The target is a bacterial nucleotidyltransferase domain-containing protein, or a domain of it: MDKQQAINLVRRYADVIRGQFPVRKVVLFGSYAHDTAHEYSDIDVAVLVEHIEGDLLDLEATLFRLGRGVDYRIEPVLREEGHDPSGLTAEILRTGHVVYSAV

The starting design is a 77-residue minibinder: MEKEEQLAVAKKMKSLLKDGDEEKKKIFLEHFDNFAKEYPELVKRIQKAAGLDFDSIRKSFRSAKRFVKILENYLLN

Predicted complex (target, then binder):
Amino acid sequence: MDKQQAINLVRRYADVIRGQFPVRKVVLFGSYAHDTAHEYSDIDVAVLVEHIEGDLLDLEATLFRLGRGVDYRIEPVLREEGHDPSGLTAEILRTGHVVYSAV
Amino acid sequence: MEKEEQLAVAKKMKSLLKDGDEEKKKIFLEHFDNFAKEYPELVKRIQKAAGLDFDSIRKSFRSAKRFVKILENYLLN
């Protein structure tokens, strides 16, 4: 699978999750974003919301479940846009490919 | 303290899985088993979030990597 196919899968994923999450951005990162992916690479996806409402792990379980309906290689992480103490979200935005952005 | 220790273990487990080395996988399993003994409820929650069972984490590099990725992200939030 090439990067453009991964982007297309992530766009479909973004459409699916927008119905259940207040999505600000969906960002492809990791090996596909850096053109280092191989045949069995995961599709790393950051789902950025304004605020995480509820239990992070329960929400990520839902994101994983929805991802399997699109492609089982999708591996989502849920991030809060305005809260990034580790700097992980900033790094994902710097190095990743924004596939969807809300106005 | 506890979260910092958990994160240090998660990063160690992540590094052990990075290159697909079966000898490093054995070392990962020792750390994973220890972590599961110390933090059984956290491990259970991460397994549920990822749709993984205990056997798949032990048998598969993909499942082990997924477990550690979700654990690290949780600890970094």

The site on the target combines a helical stretch (Leu56, Leu57, Glu60, Ala61, Phe64), strand residues (Asp44 and Glu75 to Arg79) and loop residues such as Tyr40, Asp42, Asp55 and Ser86. The binder meets it mainly through helices 3 and 5. Every structure and outcome here is a model prediction, so experiments might tell a different story. Each variant is made from, and compared with, the best design so far, called the parent.

## Variant 1: G20R

Q: What does G20R do in a loop of the binder?

A: Predicted binding is essentially unchanged. Neither glycine nor arginine keeps a steady contact with the target. Elsewhere, binder Lys69 adds packing against target Glu75, to no evident benefit. The starting design remains the parent.

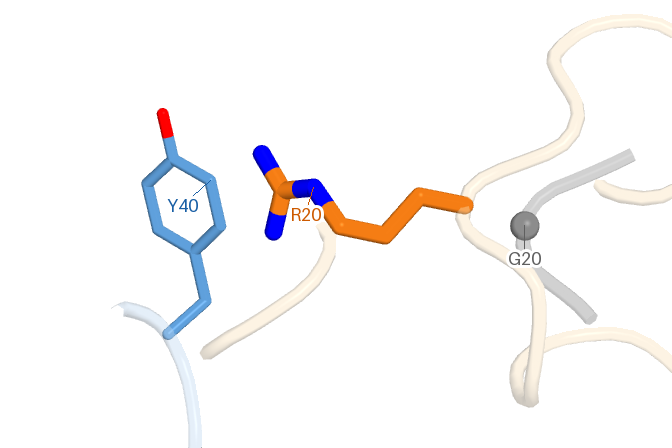
G20R near target Tyr40, with the old side chain in gray, the new one in orange and target residues in blue. Dashes in these pictures mark polar contacts in a single prediction; the text counts only contacts that most of the models share.

## Variant 2: R62K

Q: How does R62K, in helix 5, affect the complex?

A: It brings a predicted loss. Binder Arg62 forms a salt bridge with target Asp42 and a hydrogen bond to the backbone of target Tyr40, whereas the lysine variant cannot be placed reliably on the target. Lysine keeps the charge but lacks arginine's broad guanidinium group, which may matter for reaching both partners in this parent.

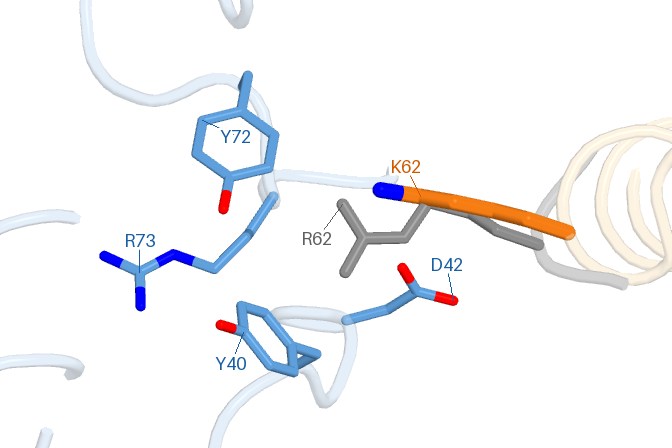
R62K with target Tyr40, Asp42, Tyr72 and Arg73.

## Variant 3: K48E and R62K

Q: What happens when K48E, in helix 3, accompanies R62K?

A: Predicted binding is weaker, and the variant's position on the target is uncertain. Binder Lys48 has no lasting target contact in the parent. Since R62K alone already gives a predicted loss, we learn only that the charge reversal does not rescue it.

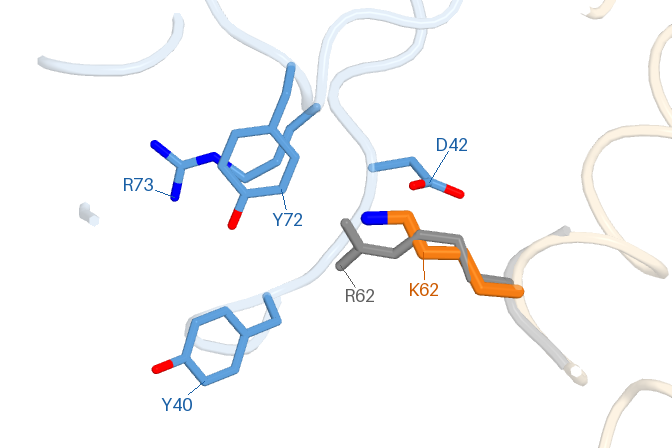
R62K with target Tyr40, Asp42, Tyr72 and Arg73.

## Variant 4: A49K and R66Y

Q: How does the binder fare with A49K in helix 3 and R66Y in helix 5?

A: The pair is predicted to destabilize the complex, and no dependable arrangement emerges. In the parent, binder Ala49 rests against target Leu57 and Ala61, where a long, charged lysine may fit poorly. Binder Arg66 lies against target Phe64 and makes a salt bridge with target Glu75, which tyrosine cannot do. Either substitution, or both, could be responsible.

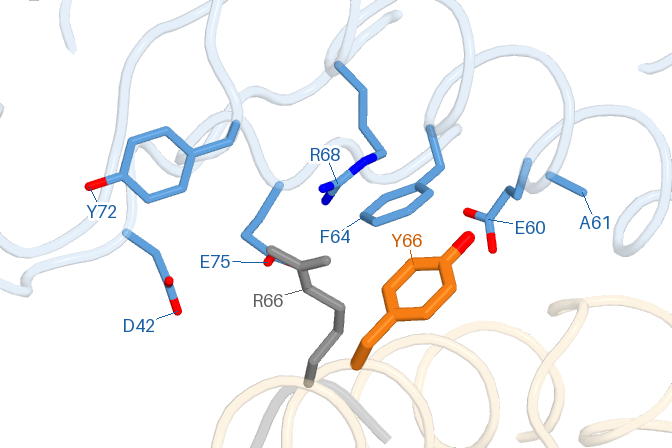
R66Y with target residues including Phe64, Arg68 and Glu75.

## Variant 5: L76F

Q: What follows from L76F, at the end of helix 5?

A: The variant is expected to be a weaker binder. Binder Leu76 nestles against target Ser86, while the phenylalanine variant has no well-defined placement. Both side chains are hydrophobic, so the larger, rigid ring may simply be the wrong shape.

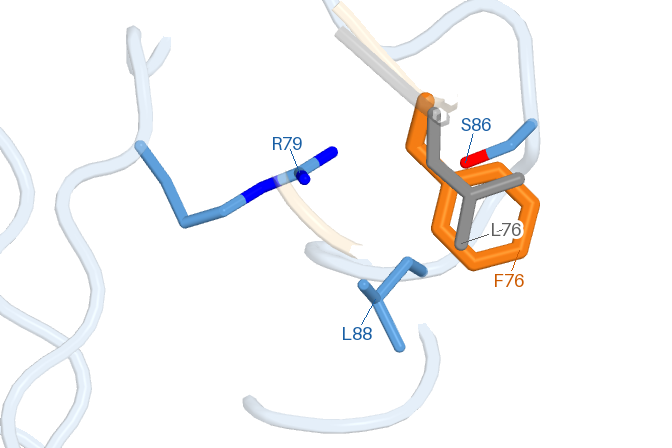
L76F with target Arg79, Ser86 and Leu88.

## Variant 6: K24E and A50Q

Q: What comes of K24E in helix 2 together with A50Q in helix 3?

A: The modelled interface improves. Binder Ala50 has no steady contact, but Gln50 reaches target Ala61 and hydrogen-bonds to the backbone of target Leu57. Position 24 stays out of contact.

Helix 5 adjusts too. Binder Arg66 trades packing against target Glu75 for a hydrogen bond to the backbone of target Pro76, and binder Ile70 shifts from target Phe64 to Glu60. Glutamine's length and amide offer a plausible explanation, though neither substitution is tested alone. Both enter the new parent.

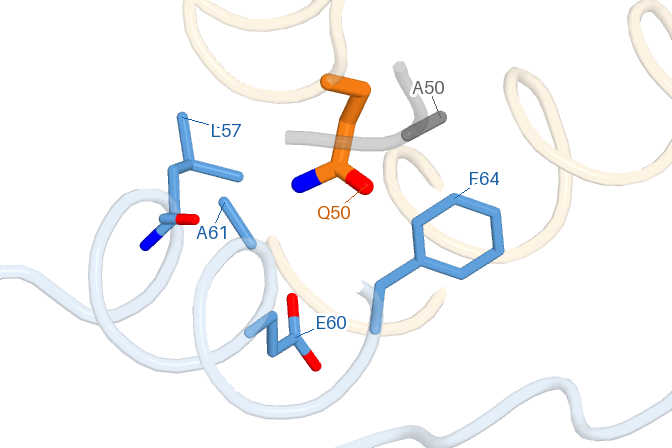
A50Q with target Leu57, Glu60, Ala61 and Phe64.

## Variant 7: N77Q

Q: What is the effect of N77Q, at the binder's last residue?

A: It gives a large predicted gain. Binder Gln77 lies against target Leu56, as asparagine does, but neighboring binder Leu76 acquires a backbone hydrogen bond to target Arg79. One extra methylene may let the end of the chain settle more comfortably beside the target strand, although so modest a contact change only partly explains the size of the effect. N77Q is carried forward.

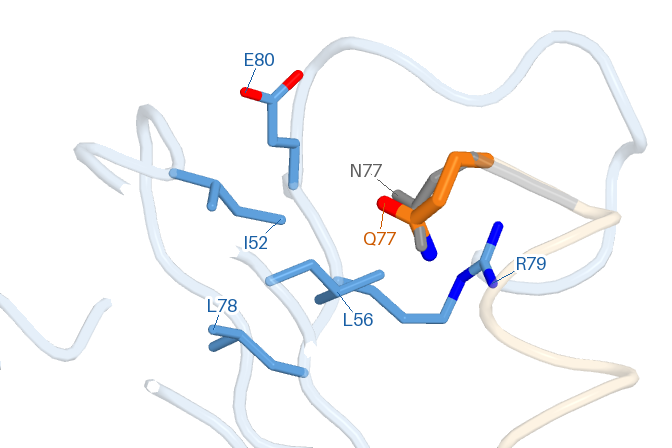
N77Q with target Ile52, Leu56, Leu78, Arg79 and Glu80.

## Variant 8: R62K

Q: How does R62K behave in the parent that now carries Glu24, Gln50 and Gln77?

A: The modelled interface deteriorates. This time binder Lys62 has a defined position, forming salt bridges with target Asp42 and Glu75, but arginine's hydrogen bond to the backbone of target Tyr40 is gone. The new charge pairing apparently fails to compensate, and Arg62 stays.

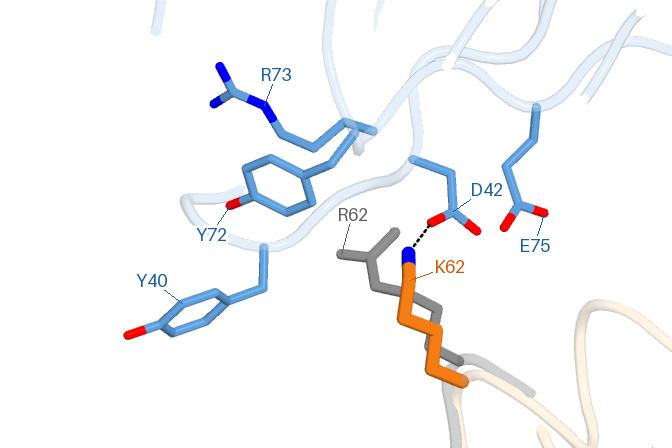
R62K with target Tyr40, Asp42, Tyr72, Arg73 and Glu75.

## Variant 9: L76P

Q: What does L76P do at the end of helix 5?

A: Predicted binding is much weaker, with no trustworthy placement on the target. Binder Leu76 fits against target Ser86 and Leu88, and its backbone hydrogen-bonds to target Arg79 and Ser86. Proline removes leucine's branched side chain and constrains the backbone, probably disturbing both kinds of contact.

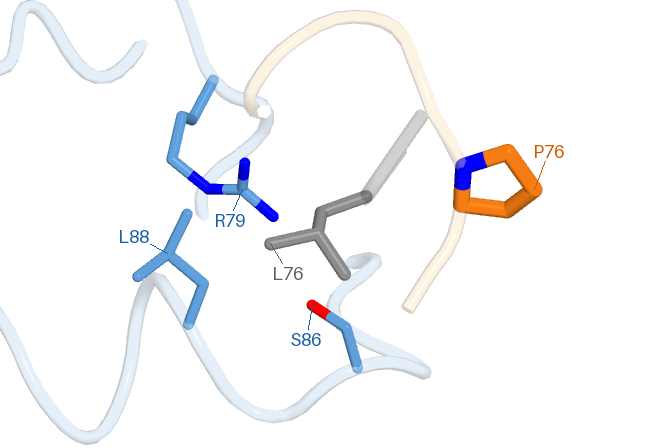
L76P laid onto the parent's pose, with target Arg79, Ser86 and Leu88.

## Variant 10: N73Q

Q: How does the complex respond to N73Q, in helix 5?

A: The result is a large predicted loss, and the binding arrangement becomes uncertain. Binder Asn73 hydrogen-bonds to target Glu60, Arg79 and the backbone of Leu78, while touching Val77. Glutamine carries the same amide farther out, probably misaligning it with these partners. The same lengthening can thus have opposite effects at binder positions 73 and 77.

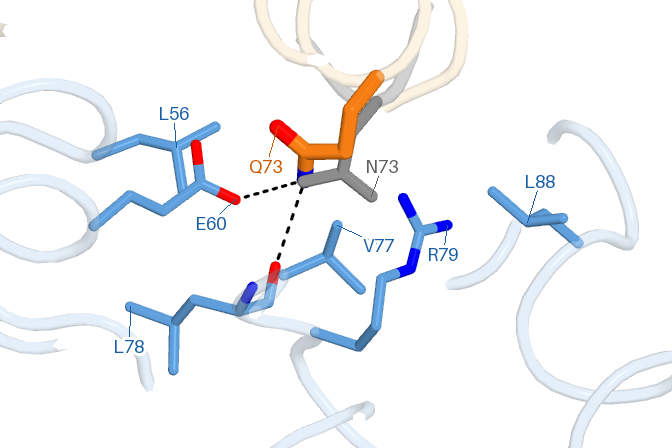
N73Q with target residues including Glu60, Val77, Leu78 and Arg79.

## Variant 11: Y74L

Q: What happens with Y74L, one residue farther along helix 5?

A: It is predicted to stabilize the complex. Binder Tyr74 touches target Leu56 and Leu57, whereas Leu74 keeps only the Leu56 contact. A smaller aliphatic side chain may suit this hydrophobic patch better than a ring with a polar hydroxyl, but the contacts alone do not explain the result. Leu74 joins the parent.

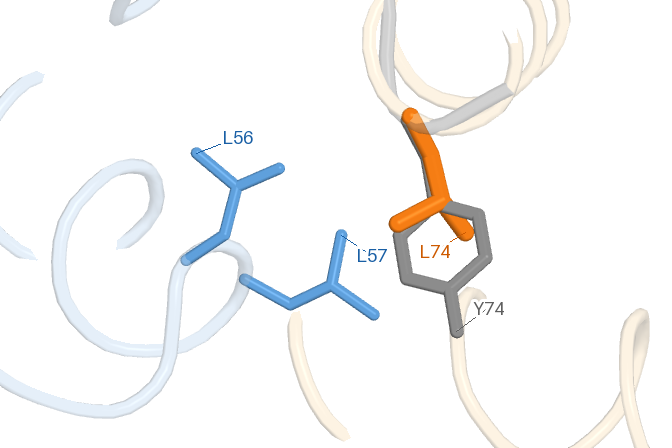
Y74L with target Leu56 and Leu57.

## Variant 12: G20R and G51E

Q: What do the loop substitutions G20R and G51E do together?

A: This variant is expected to be a weaker binder. Binder Arg20 now touches target Tyr40, while position 51 remains out of contact. Binder Arg62 gains a hydrogen bond to the backbone of target Tyr72 but also comes near the like charge of target Arg68.

That repulsion, or the loss of glycine's backbone freedom, could be the cost. G20R alone is neutral in an earlier parent, which casts suspicion on G51E without isolating it. Both glycines stay.

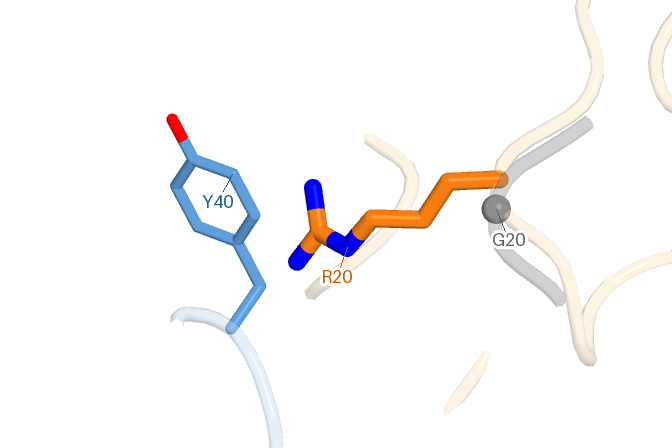
G20R with target Tyr40.

## Variant 13: Q6K and A10V

Q: How do Q6K and A10V, both in helix 1, affect the design?

A: Predicted binding stays about level. Neither binder position engages the target before or after, so the added charge and bulk seem to matter little to the interface. The parent is retained.

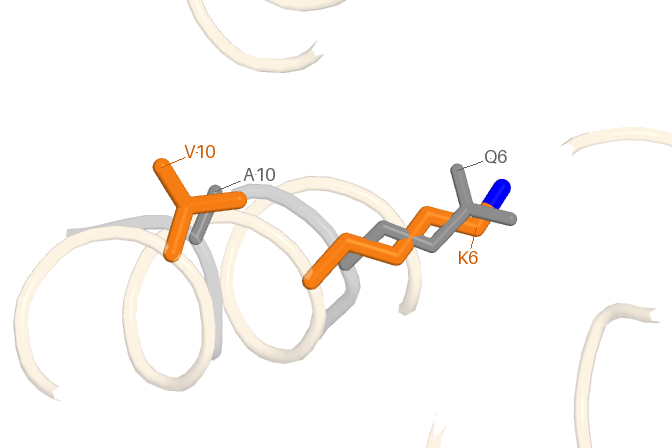
Q6K and A10V, with no target residue close enough to be drawn.

## Variant 14: N73A

Q: What is the result of N73A, in helix 5?

A: It is predicted to destabilize the complex severely, leaving no reliable placement. Alanine cannot supply the side-chain hydrogen bonds that binder Asn73 makes around target Glu60, Leu78 and Arg79. Taken with N73Q, this suggests that the position needs both the amide and asparagine's particular reach.

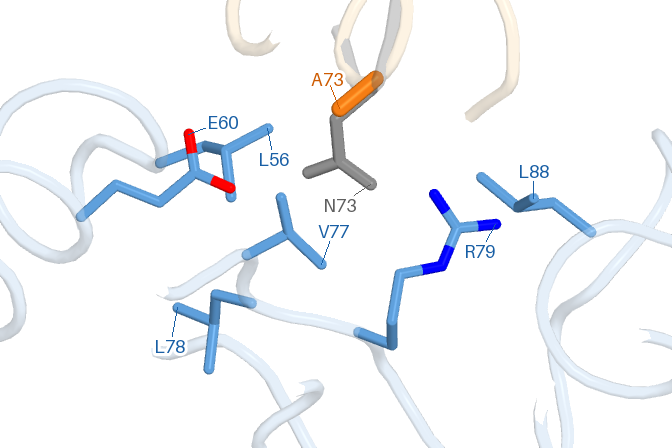
N73A with target residues including Glu60, Val77, Leu78 and Arg79.

## Variant 15: R62K

Q: How does R62K fare in the parent that includes Leu74?

A: There is no appreciable change in predicted binding. Here binder Arg62 pairs with target Asp42 and leans on Tyr72, without its earlier hydrogen bond to Tyr40. Lys62 forms salt bridges with target Asp42 and Glu75 and hydrogen-bonds to the Tyr72 backbone.

Lysine may cost less now because there is no Tyr40 bond to lose, a reminder that a substitution's effect depends on its parent. Arg62 is kept.

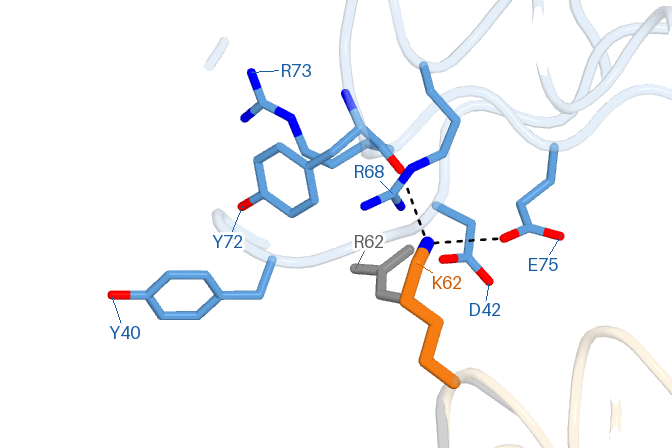
R62K with target residues including Tyr40, Asp42, Tyr72 and Glu75.

## Variant 16: Q6K and K25M

Q: What comes of pairing Q6K in helix 1 with K25M in helix 2?

A: Predicted binding is weaker. Neither binder position holds a target contact in either design, so contacts offer no explanation. Q6K is tolerated alongside A10V, which hints at an indirect effect of K25M, but that substitution is not tested alone. The parent stands.

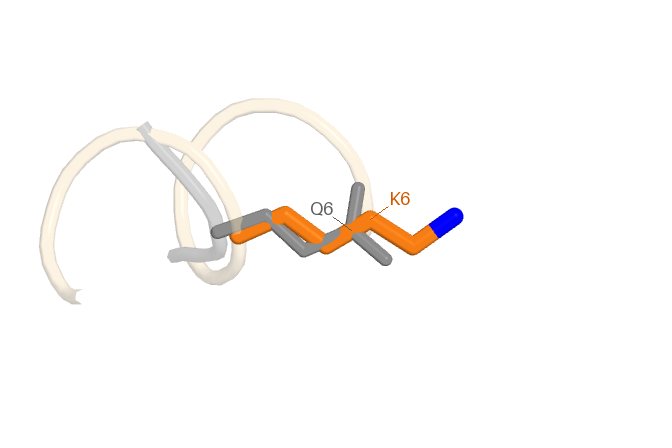
Q6K, with no target residue close enough to be drawn.

## Variant 17: I70P

Q: What does I70P do within helix 5?

A: The modelled interface deteriorates sharply, and the binder's placement becomes unreliable. Binder Ile70 rests against target Glu60 in the parent. Proline lacks the backbone NH that a helix needs for hydrogen bonding, so it probably distorts the segment carrying binder Lys69 and Asn73 as well.

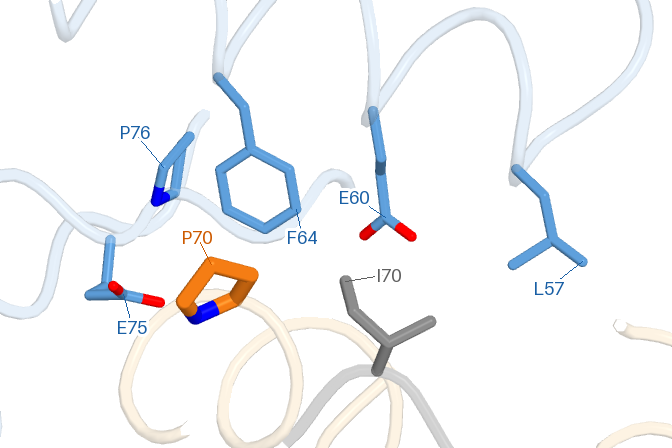
I70P laid onto the parent's pose, with target residues including Leu57, Glu60 and Phe64.

## What the target wants

The best design is variant 11, which carries K24E, A50Q, Y74L and N77Q: MEKEEQLAVAKKMKSLLKDGDEEEKKIFLEHFDNFAKEYPELVKRIQKAQGLDFDSIRKSFRSAKRFVKILENLLLQ

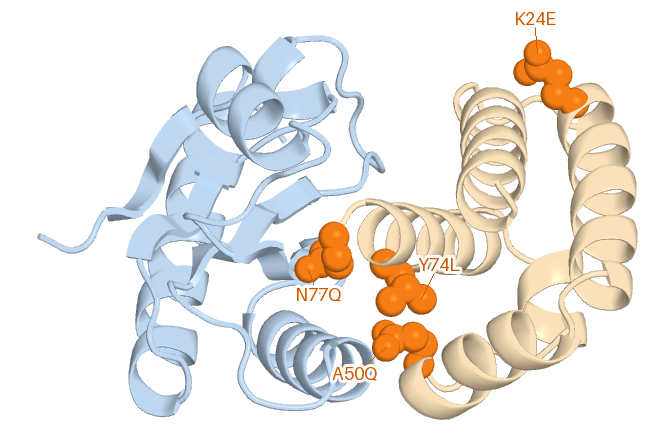
The whole final complex, with the target in pale blue, the binder in pale orange and side chains that differ from the start as orange spheres.

This design is expected to be a much stronger binder than the start, and its interface is modelled with confidence.

The predictions favor a precise fit around the end of helix 5. Binder Asn73 links target Glu60, Leu78 and Arg79, and neither a longer amide nor alanine can replace it. Leucine suits binder position 76, against target Ser86 and Leu88, and position 74, against target Leu56. Glutamine is preferred at binder position 77, where it touches target Leu56 and, in the final model, hydrogen-bonds to the Leu78 backbone.

Earlier in that helix, positive side chains meet the target's acidic residues: binder Arg62 pairs with Asp42, and binder Lys69 with Asp42 and Asp44. Arginine is the safer choice at position 62, since lysine at best matches it. Binder Arg66 and Ile70 lie against target Phe64 and Glu60, respectively. In helix 3, binder Arg45, Ala49 and Gln50 gather around target Leu57, with Arg45 also forming a salt bridge to target Asp55, though the support for Gln50 comes only from a paired substitution.

The predictions argue against proline at binder positions 70 and 76, against the aromatic rings tried at 74 and 76, and against combining Lys49 with Tyr66. Substitutions confined to positions outside the starting interface mostly bring no predicted gain, and some bring a loss, so they should not be assumed harmless.